The starting design is an 83-residue minibinder modelled against a polyketide cyclase/dehydrase/lipid transport protein from Rhodovulum imhoffii. All structures and outcomes described here are computational predictions from a structural model, plausible but not measured or verified by experiment.

Target sequence: MVRMKFSTREDVEAPIDQVFAQISDFDALERKGRRWGATLQRTDTMPAPAKGMAWEIDFDYRGKRRSMASELLVYEPPSALTFFSRTGGLECRSEIELMALAPRRTRVAVQIDLSPKGMSARLFLQTLRLVKSNLNVRFKKGIARYARQIEQTARQ

Starting design: DDDDDDDIKDILKLLEKILRSLLSGNDDDMEKFKEELKRKVKGMGNPDSKKLLKQLDDMLDLFDIFAYFIFFIQDDSFFFVFQ

Backbone model:
Amino acid sequence: MVRMKFSTREDVEAPIDQVFAQISDFDALERKGRRWGATLQRTDTMPAPAKGMAWEIDFDYRGKRRSMASELLVYEPPSALTFFSRTGGLECRSEIELMALAPRRTRVAVQIDLSPKGMSARLFLQTLRLVKSNLNVRFKKGIARYARQIEQTARQ
Amino acid sequence: DDDDDDDIKDILKLLEKILRSLLSGNDDDMEKFKEELKRKVKGMGNPDSKKLLKQLDDMLDLFDIFAYFIFFIQDDSFFFVFQ
């Protein structure tokens, strides 16, 4: 109803361990976030990747300081990651599952689940639903592009 | 009645315009329609206008956060698309 879901899958020509290592390279993800102008700060004290890694993400956009919190709920190398993120009453669960189809072929399945807490996020999601098909196209294209980047990096 | 229906129709049109501006990356139009929406809601004389305006601001903040991720991040990393 108000909850909004997206899912897609891509097959990539790379070993599952390399695919997982790229997707779970949190230092690289933090560098990318900073390149986009965000400040990412760890809010946990874990010395290595595990369930419970967490970030506060802050950025300036359209005249306001915005913030988001994210937490790693599932970290199961080489096959599963789940992130849970919150901002302004909007919650996002991102599930990534990997399956080895062959020694150098991995299926990447991504599911995104948006859910509201409170009226503002409910209204936002109801409004966003008017363009869900456009958003779905953008989502699938973005995952496909990322899949091609993973393949390219694995060739090097 | 008829005036309330016109107000609701106006709000829905403004929300659609905000969405179209978000998808096209037109920041100027997006800000224009956000300000129009705020003025429209202020002008309706709601008894709980403080609470309604805060809820509106919170909703419009989500449009801005979503625009940020669609416009600046989607091409490089899917991990941040909805964070």
């Amino acid at each position: 109803m108000v909850r909004m879901k997206f899912s897609t899958r891509e097959d990539v020509e790379a070993p599952i361990d390399q695919v997982f290592a790229q997707i779970s390279d949190f230092d690289a993800l933090e560098r990318k976030g900073r390149r986009w102008g965000a400040t990412l700060q760890r809010t946990d004290t874990m010395p290595a990747p595990a369930k419970g890694m967490a970030w506060e993400i802050d950025f300036d956009y359209r005249g306001k300081r915005r913030s988001m919190a994210s937490e790693l709920l599932v970290y199961e190398p080489p096959s599963a990651l789940t992130f849970f993120s919150r901002t302004g009453g909007l919650e996002c669960r991102s599930e990534i599952e990997l399956m080895a189809l062959a020694p150098r072929r991995t299926r990447v399945a991504v599911q995104i689940d948006l859910s509201p807490k409170g009226m503002s996020a409910r209204l936002f999601l109801q409004t966003l639903r008017l363009v869900k098909s456009n958003l779905n196209v953008r989502f699938k294209k973005g995952i496909a592009r990322y899949a091609r980047q993973i393949e390219q990096t694995a060739r090097q | 009645d008829d005036d309330d229906d016109d107000d609701i129709k106006d709000i829905l049109k403004l929300l659609e315009k905000i969405l179209r501006s978000l998808l096209s990356g037109n920041d100027d139009d997006m800000e224009k329609f956000k300000e129009e929406l705020k003025r429209k809601v202020k002008g309706m004389g709601n008894p709980d206008s403080k609470k309604l305006l805060k809820q509106l601001d919170d909703m419009l903040d989500l449009f801005d956060i979503f625009a940020y991720f669609i416009f600046f991040i989607q091409d490089d990393s899917f991990f941040f698309v909805f964070q």

The binder's third helix supplies much of the interface. Its L62, F63 and F66 gather around target F124, I65, Y68 and F69 meet target F59, and D61 and D64 pair with basic target residues among R62, K64 and R66. Helix 1 lays L19 and L23 against target V131, helix 2 approaches target R62, and a phenylalanine-rich fourth helix reaches target L29 and other nonpolar residues. Each candidate is compared with its parent, the best design so far, which is replaced only by an improvement.

The model suggests that E31W+M59W+L62W leaves affinity far lower than before. No reliable placement emerges. In the parent, E31 pairs with target R62, while M59 and L62 flank target F124. Tryptophans remove the charge pair and may crowd that patch, though their effects cannot be separated.

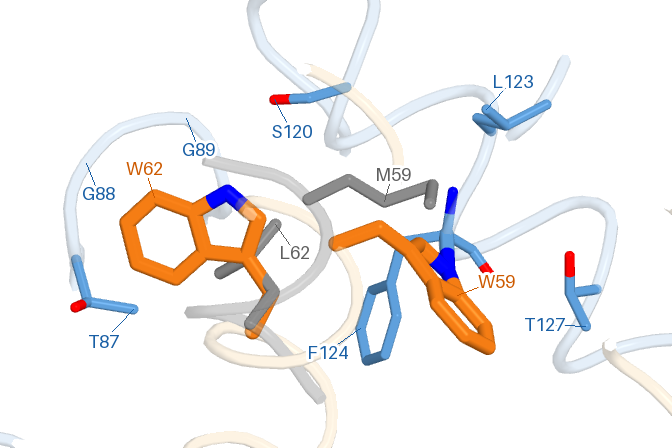
Binder swaps L62W and M59W near target T87, S120 and F124, with old side chains gray, new ones orange and target residues blue. Each close-up shows one of several predicted models, with close polar atoms joined by dashes; some don't hold up in repeat predictions, and the text doesn't count them.

For I65D, the predicted verdict is a severely impaired binder. Isoleucine lies against target F59, R66 and T87. Aspartate forms a salt bridge to R66 and a hydrogen bond to T87, but leaves F59, and the pose shifts. The polar bonds apparently cannot repay the loss of a hydrophobic contact.

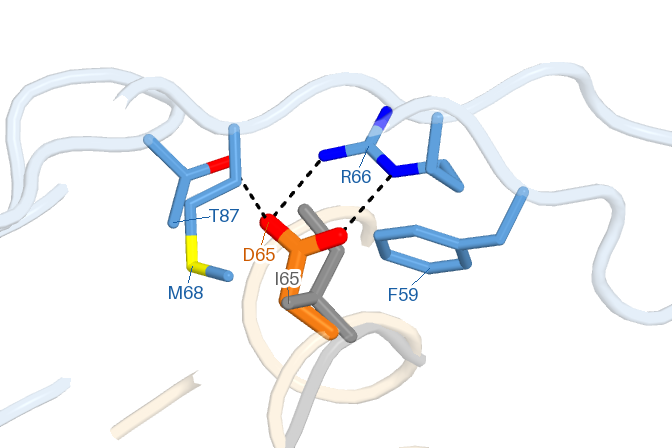
Binder swap I65D with target F59, R66, M68 and T87.

The swap Q55L is made, and the computed outcome for binding is essentially no change. A backbone hydrogen bond to target S120 gives way to contacts with target M119, S120 and L123, plausibly an even trade.

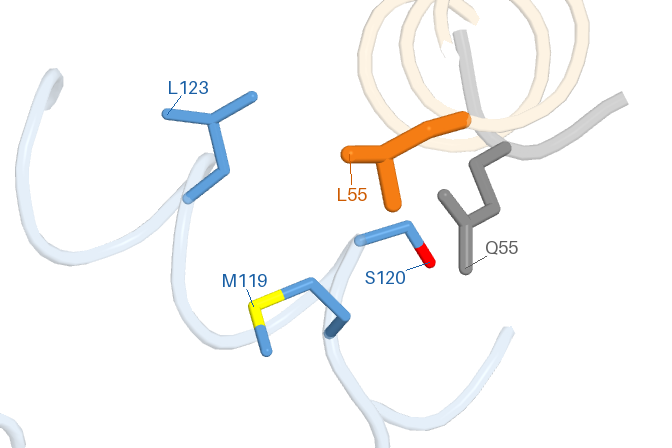
Binder swap Q55L with target M119, S120 and L123.

As a variant of the parent, D64Y+Y68F+F79E is predicted to bind about equally well. Y64 keeps its neighbors but forfeits salt bridges to target R62 and R66. F68 loses the hydrogen bond to the target W36 backbone while adding contact with W36 and A38. E79 abandons a hydrophobic cluster including target I23, L29 and Y146, which suggests that this cluster is dispensable.

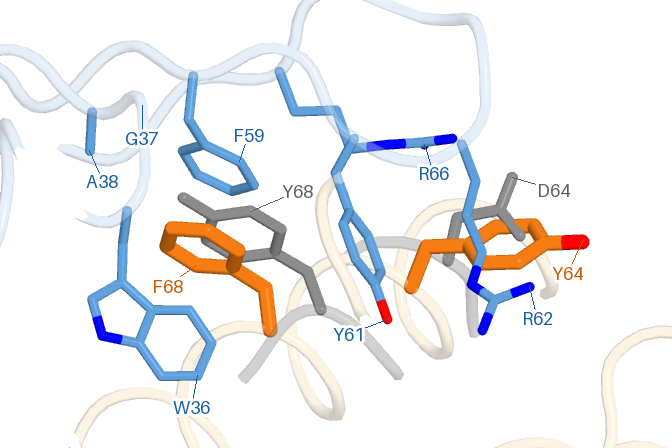
Binder swaps Y68F and D64Y with target W36, F59, Y61, R62 and R66.

If the binder undergoes D61R+S77K+F80L, its complex is expected to form about as readily. R61 replaces salt bridges to target K64 and R66 with a like charge beside R66. K77 still meets target W36, and L80 only grazes target L29. New salt bridges from binder D28 and E31 to target R62 and K64 may compensate.

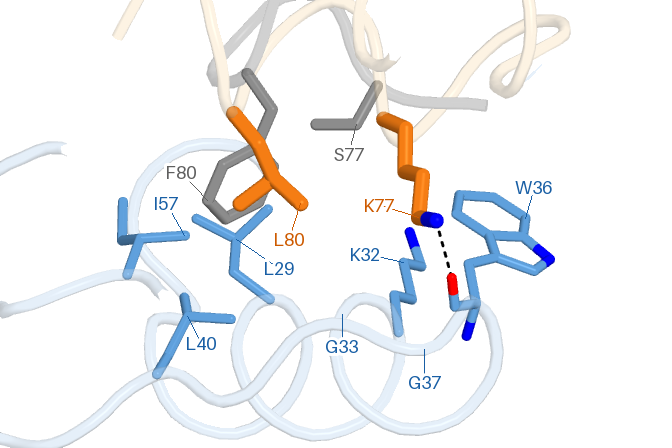
Binder swaps F80L and S77K near target L29, W36 and L40.

Modelled in complex with the target, L19F+M30A+I65V+Y68F appears to be a weaker binder. F19 exchanges target T127 and L130 for L135, A30 nearly loses target R62, V65 loses target T87, and F68 cannot hydrogen-bond to the target W36 backbone. Any of these could contribute.

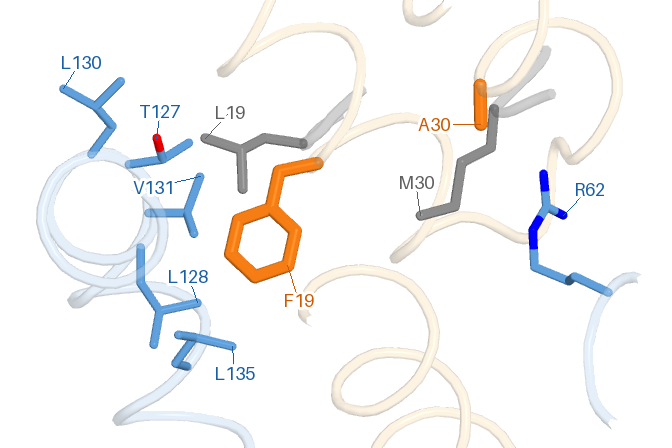
Binder swaps L19F and M30A with target R62, T127, L130, V131 and L135.

The model suggests that F66N+F78M+Q83P lowers affinity sharply, and it yields no dependable complex. Parent F66 sits among target F124, L128 and L135, greasy surroundings ill suited to asparagine. That is a plausible cause, but F78, which meets target I143, and the lightly engaged Q83 change too.

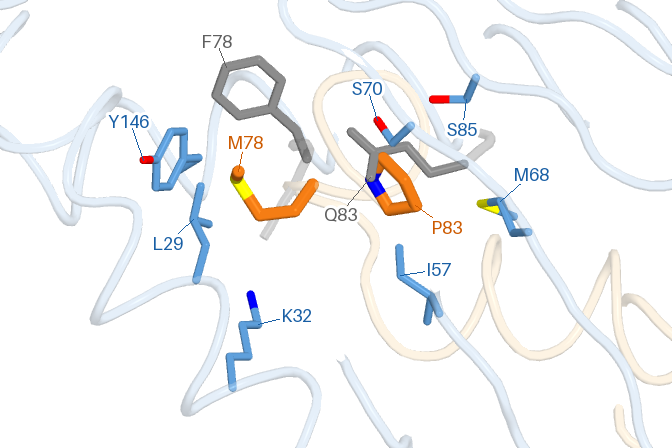
Binder swaps Q83P and F78M near target L29, M68, S85 and Y146.

The computed verdict on D64Y+Y68F+F82L is an impaired binder. Positions 64 and 68 again lose their polar bonds, and L82 trades contact with target I112 for a backbone hydrogen bond to target S94. Binder D27 and E31 also loosen their hold on target R62. The first two swaps were tolerated alongside F79E, so their cost seems to depend on context.

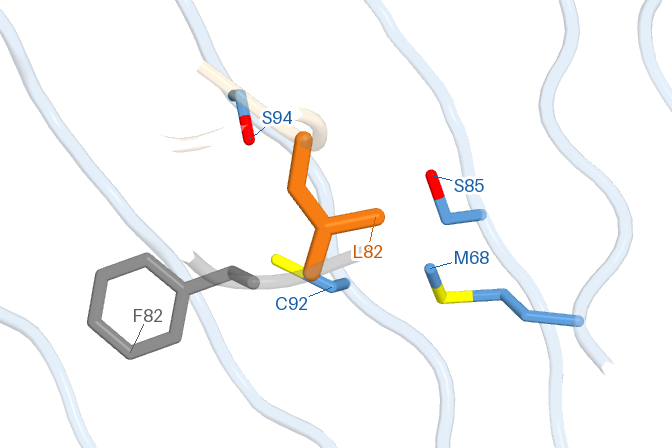
Binder swap F82L with target M68, S85, C92 and S94, the old binder overlaid on the new pose.

L19F is introduced alone, and the predicted outcome is a decline in binding. The ring keeps target L128 and V131 and reaches L135, but gives up T127 and L130. In this parent, leucine seems to follow the target helix better.

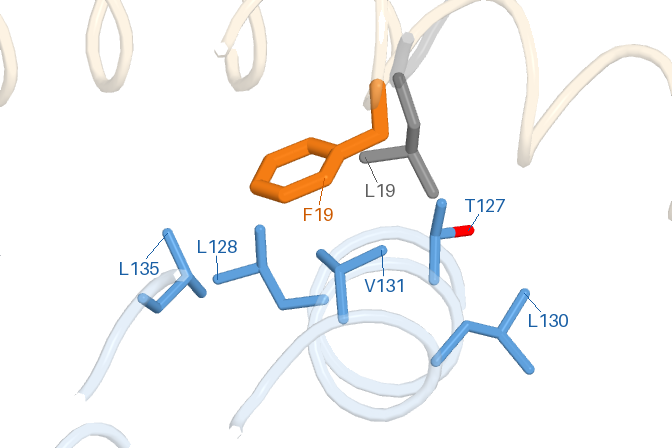
Binder swap L19F with target T127, L128, L130, V131 and L135.

Relative to the parent, L62F+D76A+F79M+Q83E is predicted to be a weaker binder. F62 slides from target T87 and G88 toward G89 and S120, perhaps too bulky for leucine's niche. A76 loses a backbone hydrogen bond to target K32, M79 leaves its hydrophobic cluster, and E83 remains marginal. No swap is isolated.

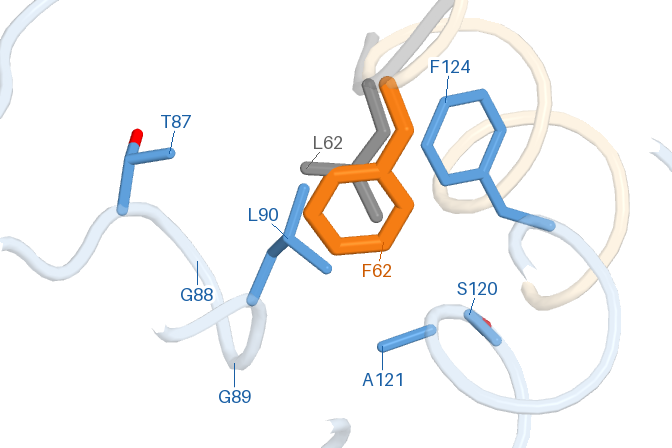
Binder swap L62F with target T87, G88, G89, S120 and F124.

With I73F, the complex is expected to form about as readily as before. Both side chains rest against target W36, and the ring finds no further partner.

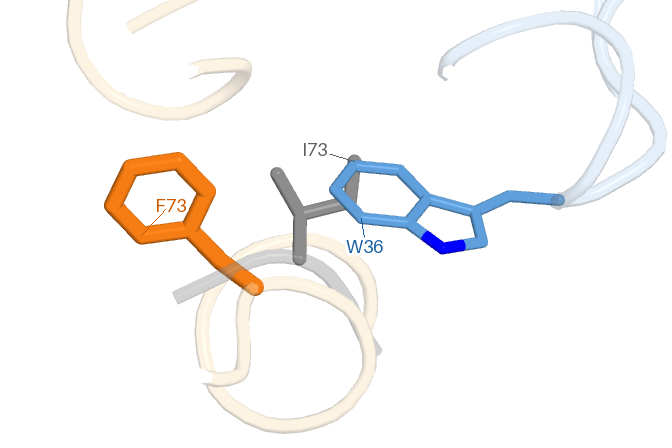
Binder swap I73F beside target W36.

In the model, L19I+D64K+I73W+F80W appears to be a much weaker binder, without a trustworthy pose. K64 puts a positive charge where aspartate paired with target R62 and R66. Since neutral tyrosine can be tolerated there, repulsion is a reasonable suspect. Branching near target V131 and extra bulk near target W36 and L29 may also matter.

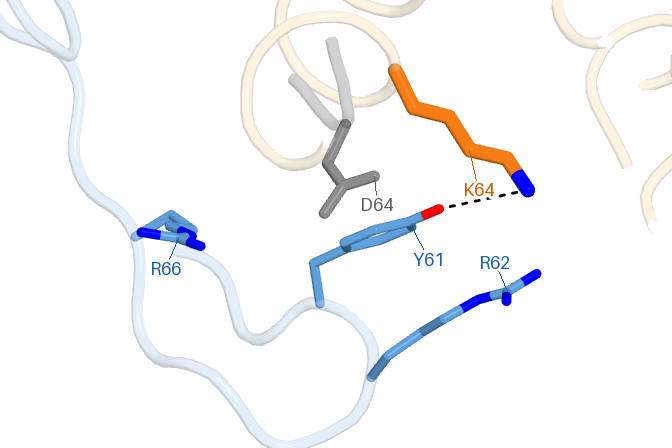
Binder swap D64K with target Y61, R62 and R66.

The model suggests that D58G+M59A+F82L leaves affinity higher than before, and this candidate becomes the parent. Position 58 still only brushes target S120. A59 keeps S120 but releases target L123 and F124, and L82 moves from target I112 to L29. Binder E16 gains target L130, and Q74 gains a backbone hydrogen bond to target R145. Smaller residues may ease the fit, but the contacts do not clearly explain the gain.

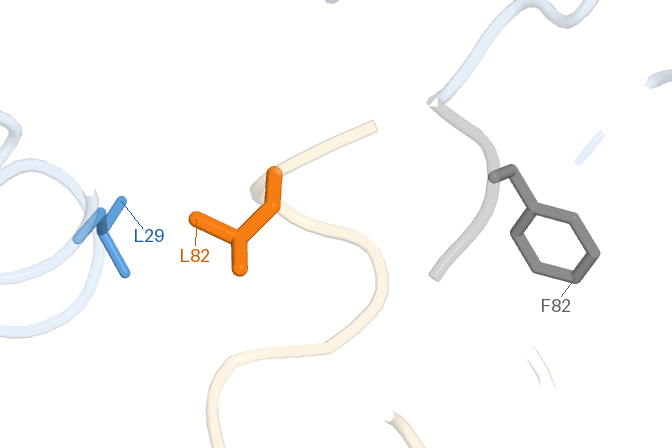
Binder swap F82L near target L29, the old binder overlaid on the new pose.

For L23R+F66I+A67P, the predicted verdict is a severely impaired binder. The model cannot place it with confidence. R23 brings positive charge to a site beside target R138, I66 removes the ring from target F124, L128 and L135, and proline, replacing an alanine against target Y61, probably disrupts helix 3. Each could be responsible.

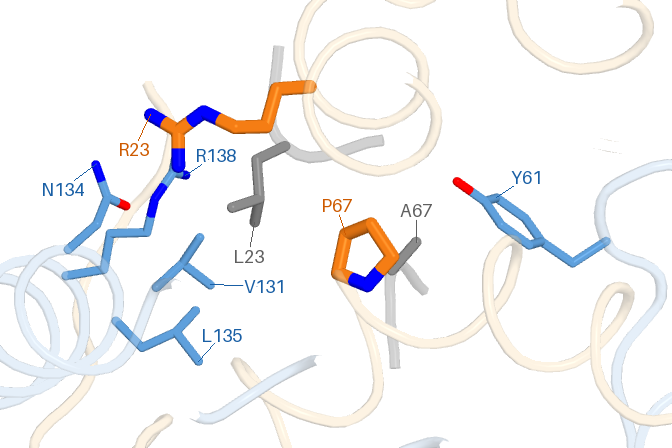
Binder swaps L23R and A67P near target Y61, V131 and R138, the variant overlaid on the earlier design's pose.

The swap F72V is made, and the computed outcome is improved binding, so it is carried forward. Phenylalanine touches only target W36 in this parent, whereas valine meets both W36 and Y61. Binder I73 also gains W36, although Q74 loses its bond to target R145. The compact side chain probably lets the helix settle against the target's aromatic rings.

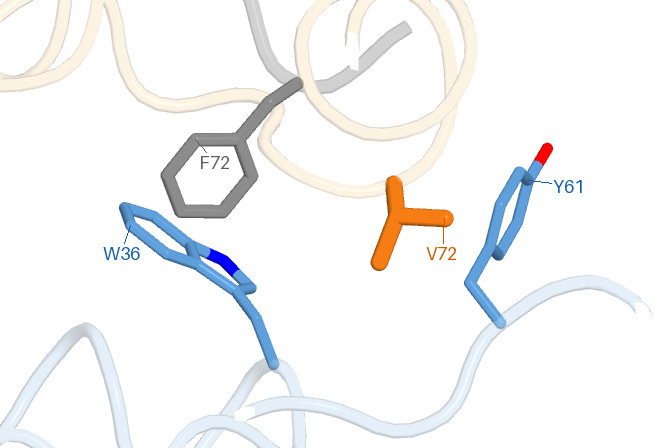
Binder swap F72V with target W36 and Y61, the old binder overlaid on the new pose.

As a variant of this parent, E16Y+D27E+V72I is predicted to bind more weakly. Y16 retains target L130, and E27 keeps the salt bridge to target R62 while adding a hydrogen bond to target Y61. I72 loses Y61, consistent with a preference for a small residue, though it does not change alone.

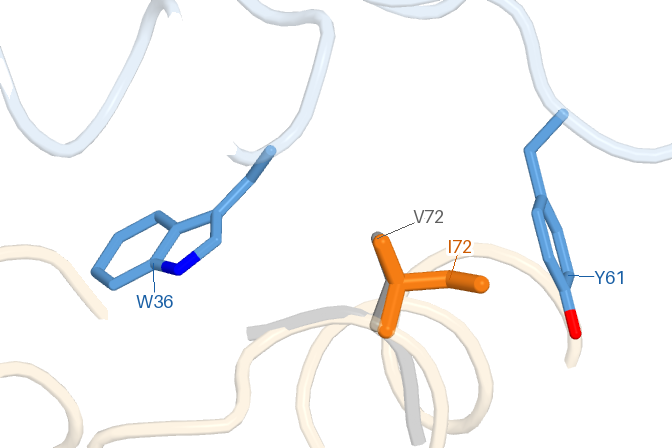
Binder swap V72I with target W36 and Y61.

If the binder undergoes L19F+Q55I+F63M+F69V, its complex is expected to form more readily, and these swaps are kept. F19 again trades target T127 for L135. I55 preserves the contacts with target M119 and S120, M63 those with target F124 and T127, and V69 that with target M68. Binder L15 and L56 now reach target L123, and L22 reaches target R62. L19F alone was unfavorable in the starting design, so the slimmer residues introduced since may make room for it, but no single swap can be credited.

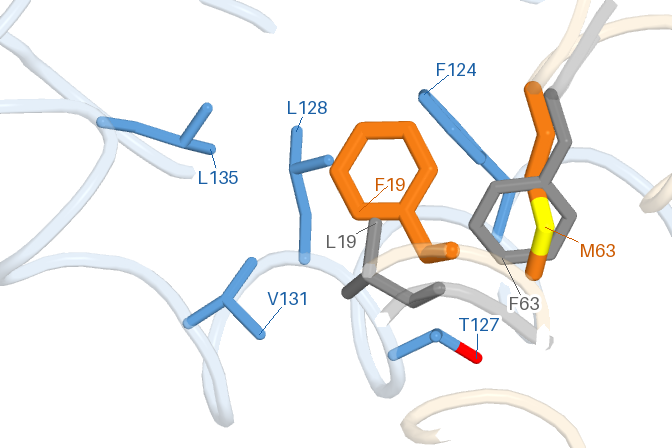
Binder swaps L19F and F63M with target F124, T127, L128, V131 and L135.

The best design overall carries L19F+Q55I+D58G+M59A+F63M+F69V+F72V+F82L. It is predicted to bind far better than the starting design, with a confidently modelled interface in which helix 4 has no steady contacts.

Final design: DDDDDDDIKDILKLLEKIFRSLLSGNDDDMEKFKEELKRKVKGMGNPDSKKLLKILDGALDLMDIFAYVIFVIQDDSFFFVLQ

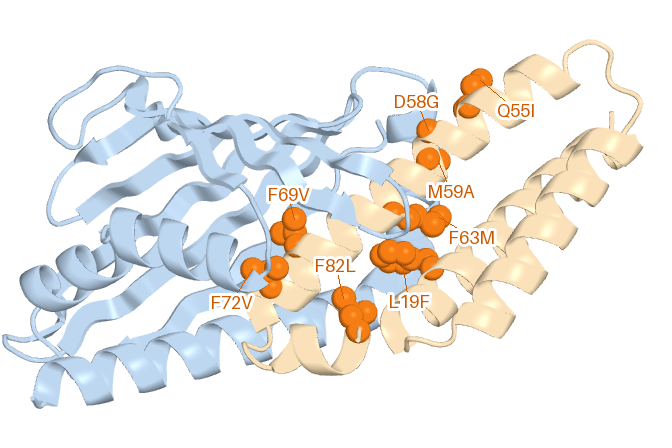
The final complex, with the target pale blue, the binder pale orange and side chains that differ from the start as orange spheres.

The predictions favor a hydrophobic third helix spanning two target surfaces. Against the helical patch of target F124, L128 and L135, they favor binder L62 and F66, supported by M63 and, in this setting, F19. Against target F59, Y61 and W36, they favor isoleucine at binder position 65 and a compact valine at 72, with Y68 retaining its hydrogen bond to the target backbone. Binder aspartates at 27, 61 and 64 complement target R62, K64 and R66, although individual salt bridges can be traded.

More bulk is not generally rewarded: the improved candidates mostly shrink side chains, including those at binder positions 59, 63, 69 and 72. The clearest thing to avoid is aspartate at binder position 65. On evidence from combined swaps only, the predictions also disfavor large aromatics at 59 and 62, replacement of F66, positive charge at 23 or 64, and proline within helix 3.